# Side-chain edits in a minibinder against a DUF4433 protein

The target was a DUF4433 domain-containing protein from the Rhizobium/Agrobacterium group.

Target sequence: MHLFHFTSAAHLRGISQHGITVGDVVTSFEKFEGRIAVWLTSSPDPAGHGLRGGRADKTEFRLTVDIPDDAPDLHKWTEWAPANLTPDTRLRLESANGWAFSSWYLLFGKVRPHSIGGVVSMKTGMPVANWGEYYPEELSVPGVSYEGRHAWHNRLLRDVRRASRAAG

Starting binder: MRNWSDDQLEEFVFMSVALIQMTPEYTEKILKEMSTEQLLLLIDVASLLLRGAGRHLTDIQKRNVREMSAIARRIVARR

A model of the two together, with the target as the first chain:
Amino acid sequence: MHLFHFTSAAHLRGISQHGITVGDVVTSFEKFEGRIAVWLTSSPDPAGHGLRGGRADKTEFRLTVDIPDDAPDLHKWTEWAPANLTPDTRLRLESANGWAFSSWYLLFGKVRPHSIGGVVSMKTGMPVANWGEYYPEELSVPGVSYEGRHAWHNRLLRDVRRASRAAG
Amino acid sequence: MRNWSDDQLEEFVFMSVALIQMTPEYTEKILKEMSTEQLLLLIDVASLLLRGAGRHLTDIQKRNVREMSAIARRIVARR
């Protein structure tokens, strides 16, 4: 199937090198639990993909992603969320993101660079040629592998725990 | 700074990473539902991220951590 991912100019170079490997889903606001996952949508409209609440302008570019319909780590939100989120957490995410959750997908894995069929600028509506080199390297967010994203989180936690012990 | 457990730090590091990707308006909506104790923990985790784990954060991420902490402080001050 064809799904969409929305991102900013600063992320394009990293995505071209590593694929789409980052994202988070909160599964319990009450216990502050969640998982690393890639957000995808069947909607070509950025208003429907759940990034409306994001800090970065992740609506600058639309990536078309080709994923097998039966990919084992791909989950449709409406099928996955009831069994995996607290009811309050689900309500907060669905209401805060424009109630367009019928188009949402989660991938508990990576989108490989070769699975990205193209990039469209949301400003112009036009395809972007050579999109991996569109934004200057020195201004780009470095890409990270899926495993590297988990390792990064673990390094943050380790350093926070160490700093907490030193402060105390 | 309070003496927080390793589990509390882990939970709030994850939540901080998630919250710094959200707009200030949405972050405030989430933070308003937290207890004062949770907000104090989040403020402390924000400080620990900036002082202890800053080498792993981009400048944009650091700015967003400071903004999240400022929102939490404002909510606590009004209680």

All structures and outcomes here were predicted by computation, and none was measured.

## Around target Arg55 and Arg161

Trial 1 was E67D, in helix 4. According to the prediction, it bound about as well as its parent, the starting design. Binder Glu67 had formed a salt bridge with target Arg55, which the shorter aspartate hardly reached. That bridge apparently contributed little, and the parent stayed unchanged.

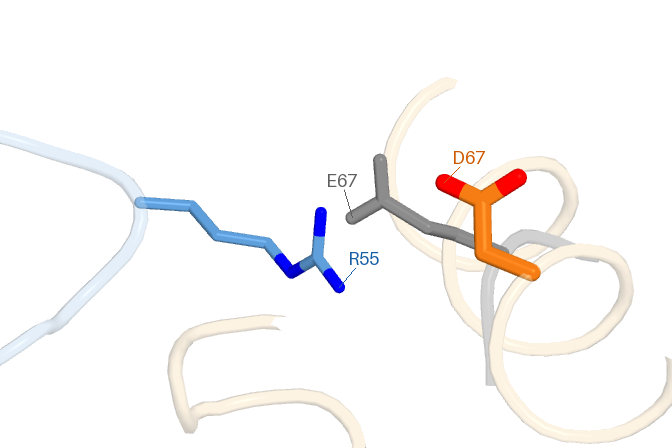
E67D beside target Arg55, with the old side chain in gray, the new one in orange and the target in blue. Throughout, dashed lines are the polar contacts of just the one model drawn; the text goes by what most predictions agree on, which may be fewer bonds.

In trial 2, swapping in I20R on helix 1 made the predicted binding far weaker, and the edit was dropped. Binder Ile20 had hydrogen-bonded through its backbone to target Arg55. The variant could not be placed reliably on the target, so its contacts were unknown. A long, positive side chain near the target's arginine may have caused repulsion or disrupted local packing.

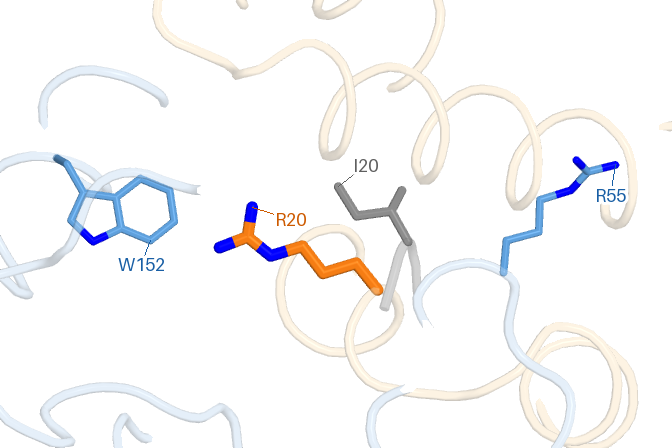
I20R with target Arg55 and Trp152.

As for trial 3, D6Q in helix 1 was predicted to bind much like the parent and was not kept. Binder Gln6 retained the aspartate's backbone hydrogen bond and packing with target Arg161 and added a side-chain hydrogen bond to it. Meanwhile, binder Leu9 lost contact with target Val160, perhaps offsetting any gain.

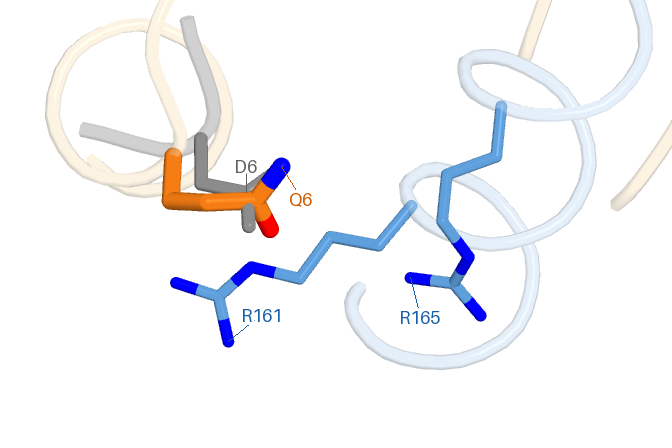
D6Q with target Arg161 and Arg165.

## The target's Phe32 patch and Trp152 helix

Trial 4 put E11R into helix 1. The variant was predicted to bind far better and became the parent. Binder Glu11 had only grazed target Lys31 and Phe32. The arginine hydrogen-bonded to the backbone of target Lys31, lay against Phe32 and formed a salt bridge with target Glu33. Packing elsewhere shifted both ways, but the likeliest explanation was that a long, positive hydrogen-bond donor suited this aromatic and acidic patch better than another acid did.

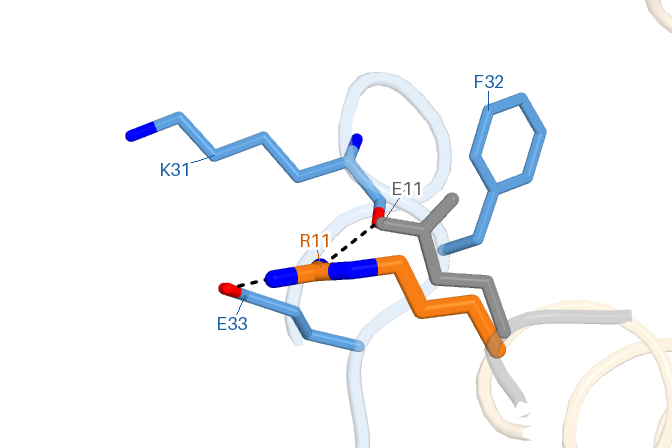
E11R with target Lys31, Phe32 and Glu33.

Introducing V17Y into helix 1 in trial 5 gave a weaker predicted binder, so valine stayed. Binder Tyr17 kept the valine's contact with target Trp152 and also reached Asp24. However, binder His56 lost its backbone hydrogen bond to target Trp152, and binder Ala53 left target Leu156, although binder Val13 now touched it. The larger ring may have pushed the end of helix 3 out of place.

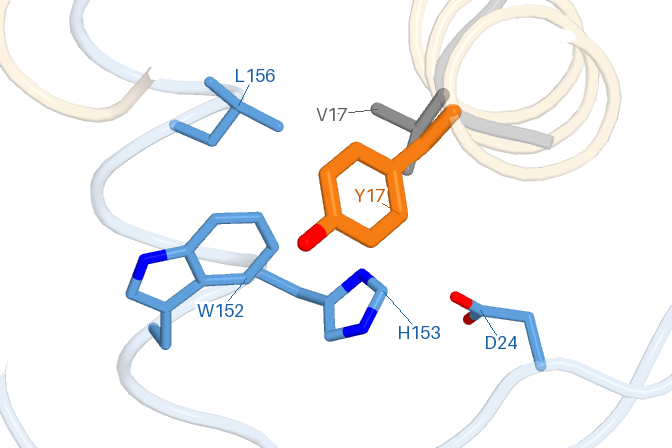
V17Y among target Asp24, Trp152, His153 and Leu156.

For trial 6, D6E/F14N/H56N across helices 1 and 3, the computed binding was far looser, and the set was discarded. Binder Glu6 moved the salt bridge at that position from target Arg161 to Arg165. Binder Phe14 had rested on target Asp24, Val26, Glu33 and Gly34, whereas asparagine offered only a hydrogen bond to His153. Binder Asn56 kept hydrogen bonds to target Trp152 and Asp159 and added one to Arg155, but lost the histidine's packing on Arg155 and Leu156. Replacing rings with small amides probably cost too much buried surface, though no edit was isolated.

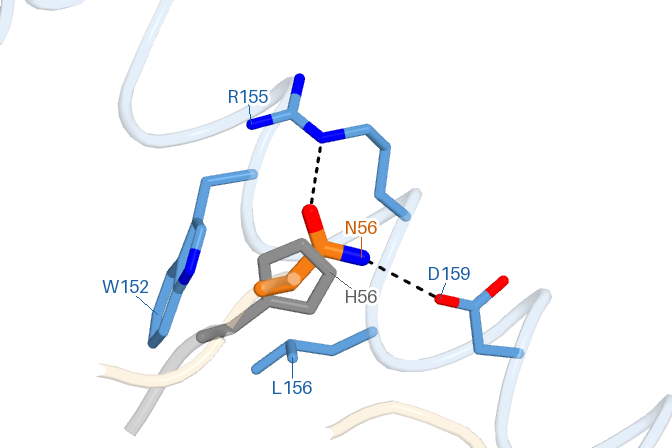
H56N with target Trp152, Arg155, Leu156 and Asp159.

Trial 7 was F12G, in helix 1. By the prediction it bound better than the parent, and it was carried forward. Binder Phe12 had leaned on target Phe32, which glycine scarcely touched, and binder Leu41 now met that ring. Binder Leu9 also regained target Val160, while binder Tyr26 and Ile30 lost their contacts with target Arg92. Glycine usually destabilizes a helix, so one reading is that relieving crowding around target Phe32 outweighed that cost.

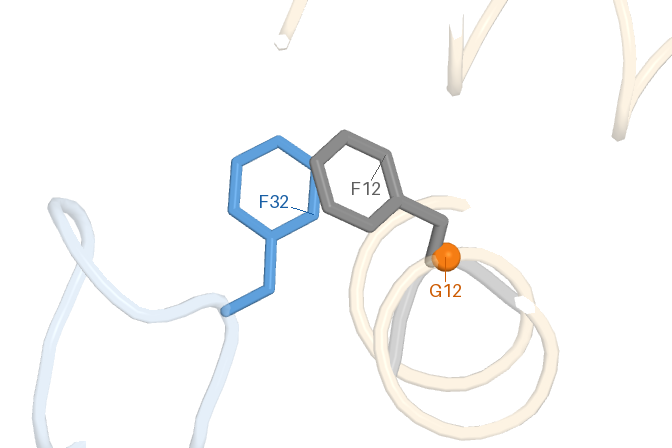
F12G beside target Phe32.

In trial 8, swapping D6P/R11L/L42V into helices 1 and 3 weakened the predicted binding, and the parent stood. Binder Pro6 preserved the contacts with target Arg161, and binder Val42 still touched target Phe32. Binder Leu11 touched that ring too, but could not reproduce the arginine's bonds to target Lys31 and Glu33. The backbone hydrogen bond from binder Ile20 to target Arg55 also disappeared. Given trial 4, losing the arginine was a plausible cause, although the other edits could have contributed.

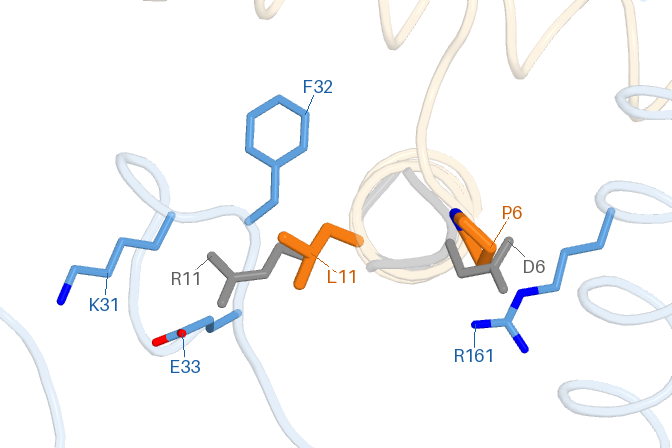
R11L and D6P with target Lys31, Phe32, Glu33 and Arg161.

## The target loops at Phe29 and Gly53, and their surroundings

With A18Y/T23S/M34T in trial 9, the modelled binding was tighter, and all three edits entered the parent. In helix 1, binder Ala18 had made little contact, whereas tyrosine reached the hydrophobic side chains of target Val26 and Phe29. In the binder's loops, Ser23 kept the backbone hydrogen bond to target Gly53 without the threonine's packing, and Thr34 stayed against target Phe32. Binder Met22 settled onto target Gly53 and Gly54, although binder Tyr26 left target Ala96 and binder Arg63 approached the like-charged target Arg55. The added aromatic packing may have helped, but its share could not be separated from that of the loop edits.

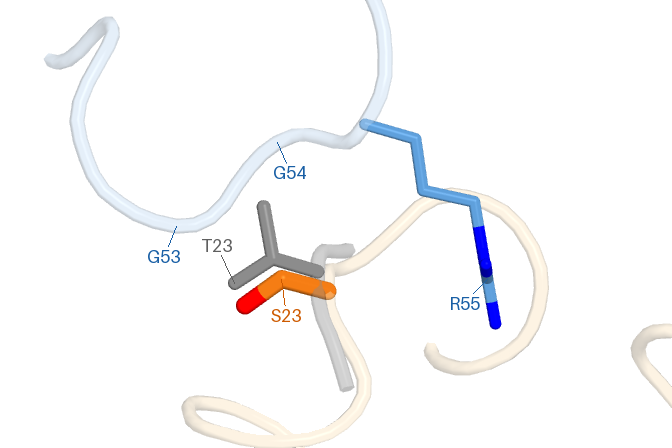
T23S with target Gly53, Gly54 and Arg55.

Trial 10 was M15F, in helix 1. The prediction put it about level with the parent, and methionine stayed. Binder Phe15 covered the same target residues as before, Val26, Phe29 and Phe32, while binder Phe14 lost touch with target Val26. Either hydrophobic side chain seemed adequate here.

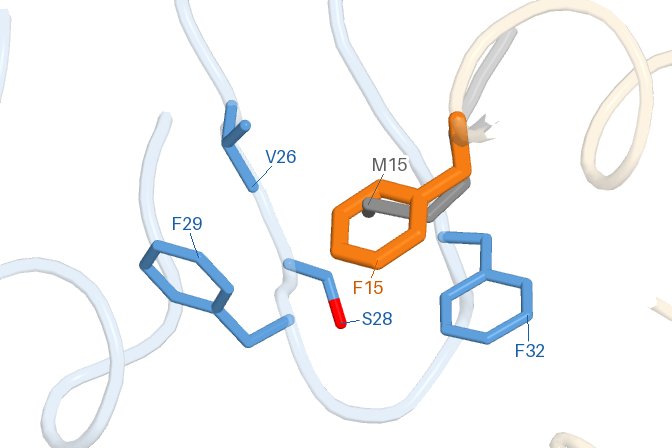
M15F among target Val26, Ser28, Phe29 and Phe32.

Putting L42Q into helix 3 in trial 11 left an about equally good predicted binder, which was not carried forward. Binder Gln42 lay against target Phe32 as leucine had, though binder Leu41 lost its contact with the ring. This suggested that position 42 tolerated polarity, and that the Leu41 contact alone might not explain trial 7.

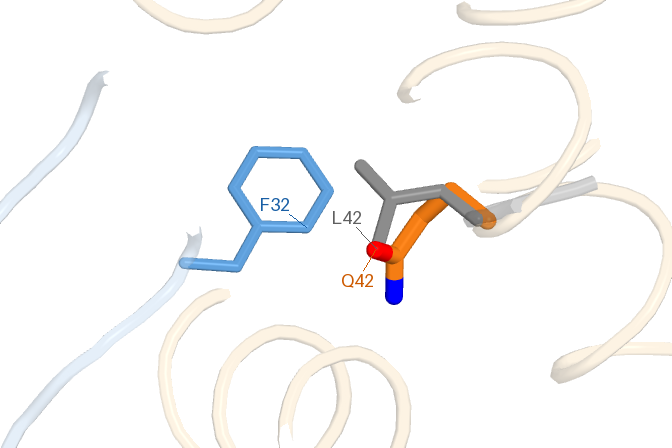
L42Q beside target Phe32.

## Contacts along binder helices 3 and 4

As for trial 12, L48F/Q61H/N64Q was computed to bind much like the parent and was set aside. In helix 3, binder Phe48 kept the leucine's contacts with target Val160, Ala163 and Ser164 and extended to Ala167. In helix 4, binder His61 only brushed target Trp152 and binder Gln64 rested on target Arg55, as their predecessors had. Binder Leu9 gained target Ser164, but binder His56 lost target Leu156, so small gains and losses may have cancelled.

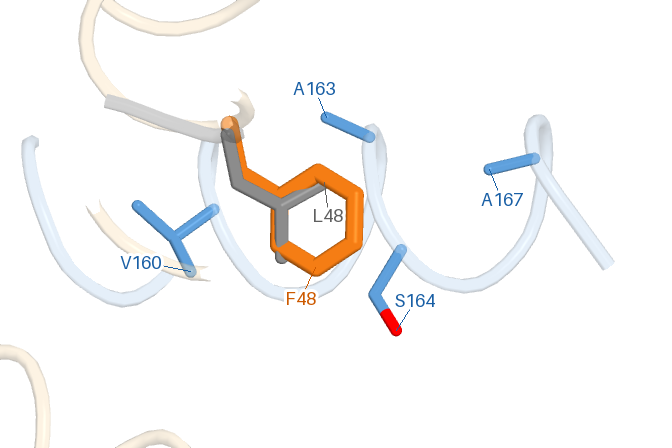
L48F with target Val160, Ala163, Ser164 and Ala167.

Trial 13 was G52S, in helix 3. According to the prediction, binding was essentially unchanged, so glycine remained. Binder Gly52 had scarcely met target Asp159 and Ala163, while the serine hydrogen-bonded to the Asp159 backbone. Such a bond replaces bonds to water, which may be why it brought no clear benefit.

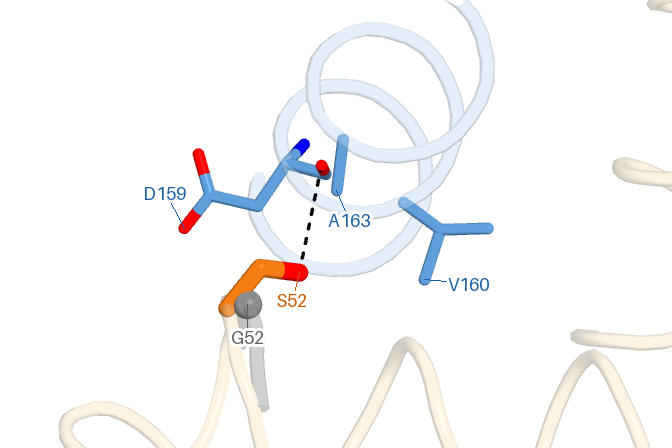
G52S with target Asp159, Val160 and Ala163.

Swapping in H56Y at the end of helix 3 in trial 14 left the expected binding about the same, and the edit was not kept. Binder Tyr56 preserved the backbone hydrogen bond to target Trp152 and the packing on Arg155 and Leu156, while its side-chain hydrogen bond went to target Arg158 instead of Asp159. Either polar ring appeared to serve.

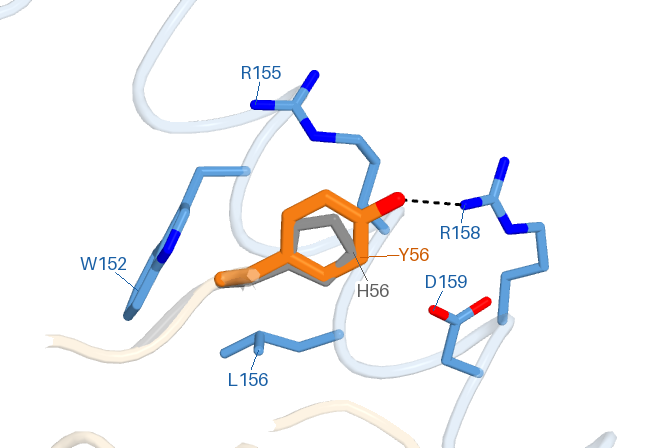
H56Y with target Trp152, Arg155, Leu156, Arg158 and Asp159.

For trial 15, L42M in helix 3, the predicted binding roughly matched that of the parent, which was retained. Binder Met42 sat against target Phe32 as leucine and glutamine had, while binder Leu49 lost contact with target Leu156. Position 42 again seemed permissive.

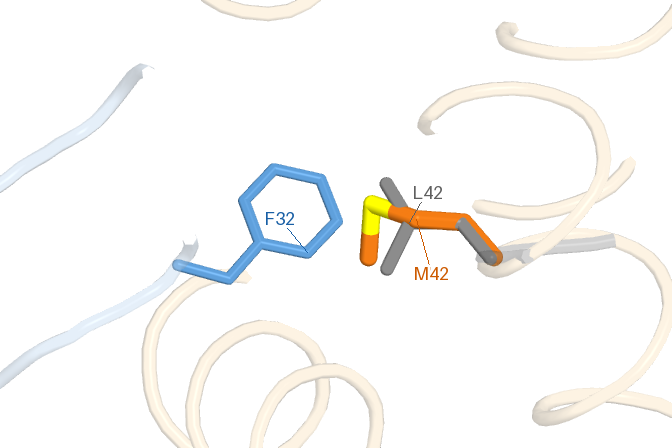
L42M beside target Phe32.

## The whole interface

The best design overall came from trial 9. It carried E11R/F12G/A18Y/T23S/M34T and was predicted to bind far better than the start, with a confidently modelled interface.

Final binder: MRNWSDDQLERGVFMSVYLIQMSPEYTEKILKETSTEQLLLLIDVASLLLRGAGRHLTDIQKRNVREMSAIARRIVARR

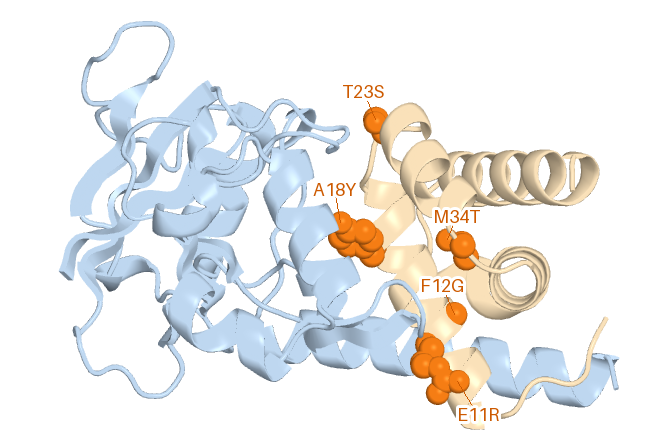
The final complex, with the target in pale blue, the binder in pale orange and side chains that differ from the start as orange spheres.

The predictions favored a binder whose helix 1 fitted closely against the target stretch from Asp24 to Arg35. The clearest preferences were arginine at binder position 11, reaching target Lys31, Phe32 and Glu33, and glycine over phenylalanine at 12. Methionine and phenylalanine both served at binder position 15. Aromatic rings at 14 and 18 also appeared favored, though that evidence came only from combined edits.

Elsewhere, the best model had backbone hydrogen bonds from binder residues 20 to 23 to target Gly53 and Arg55. Hydrophobic binder side chains at 9, 13, 17, 48 and 49, with a polar ring at 56, covered the target's Trp152 helix.

The predictions disfavored arginine at binder position 20 and tyrosine at 17, as well as the combinations that put asparagines at 14 and 56 or leucine at 11. Extra hydrogen bonds at 6 and 52 brought no clear predicted gain, and neither did the set that enlarged residue 48.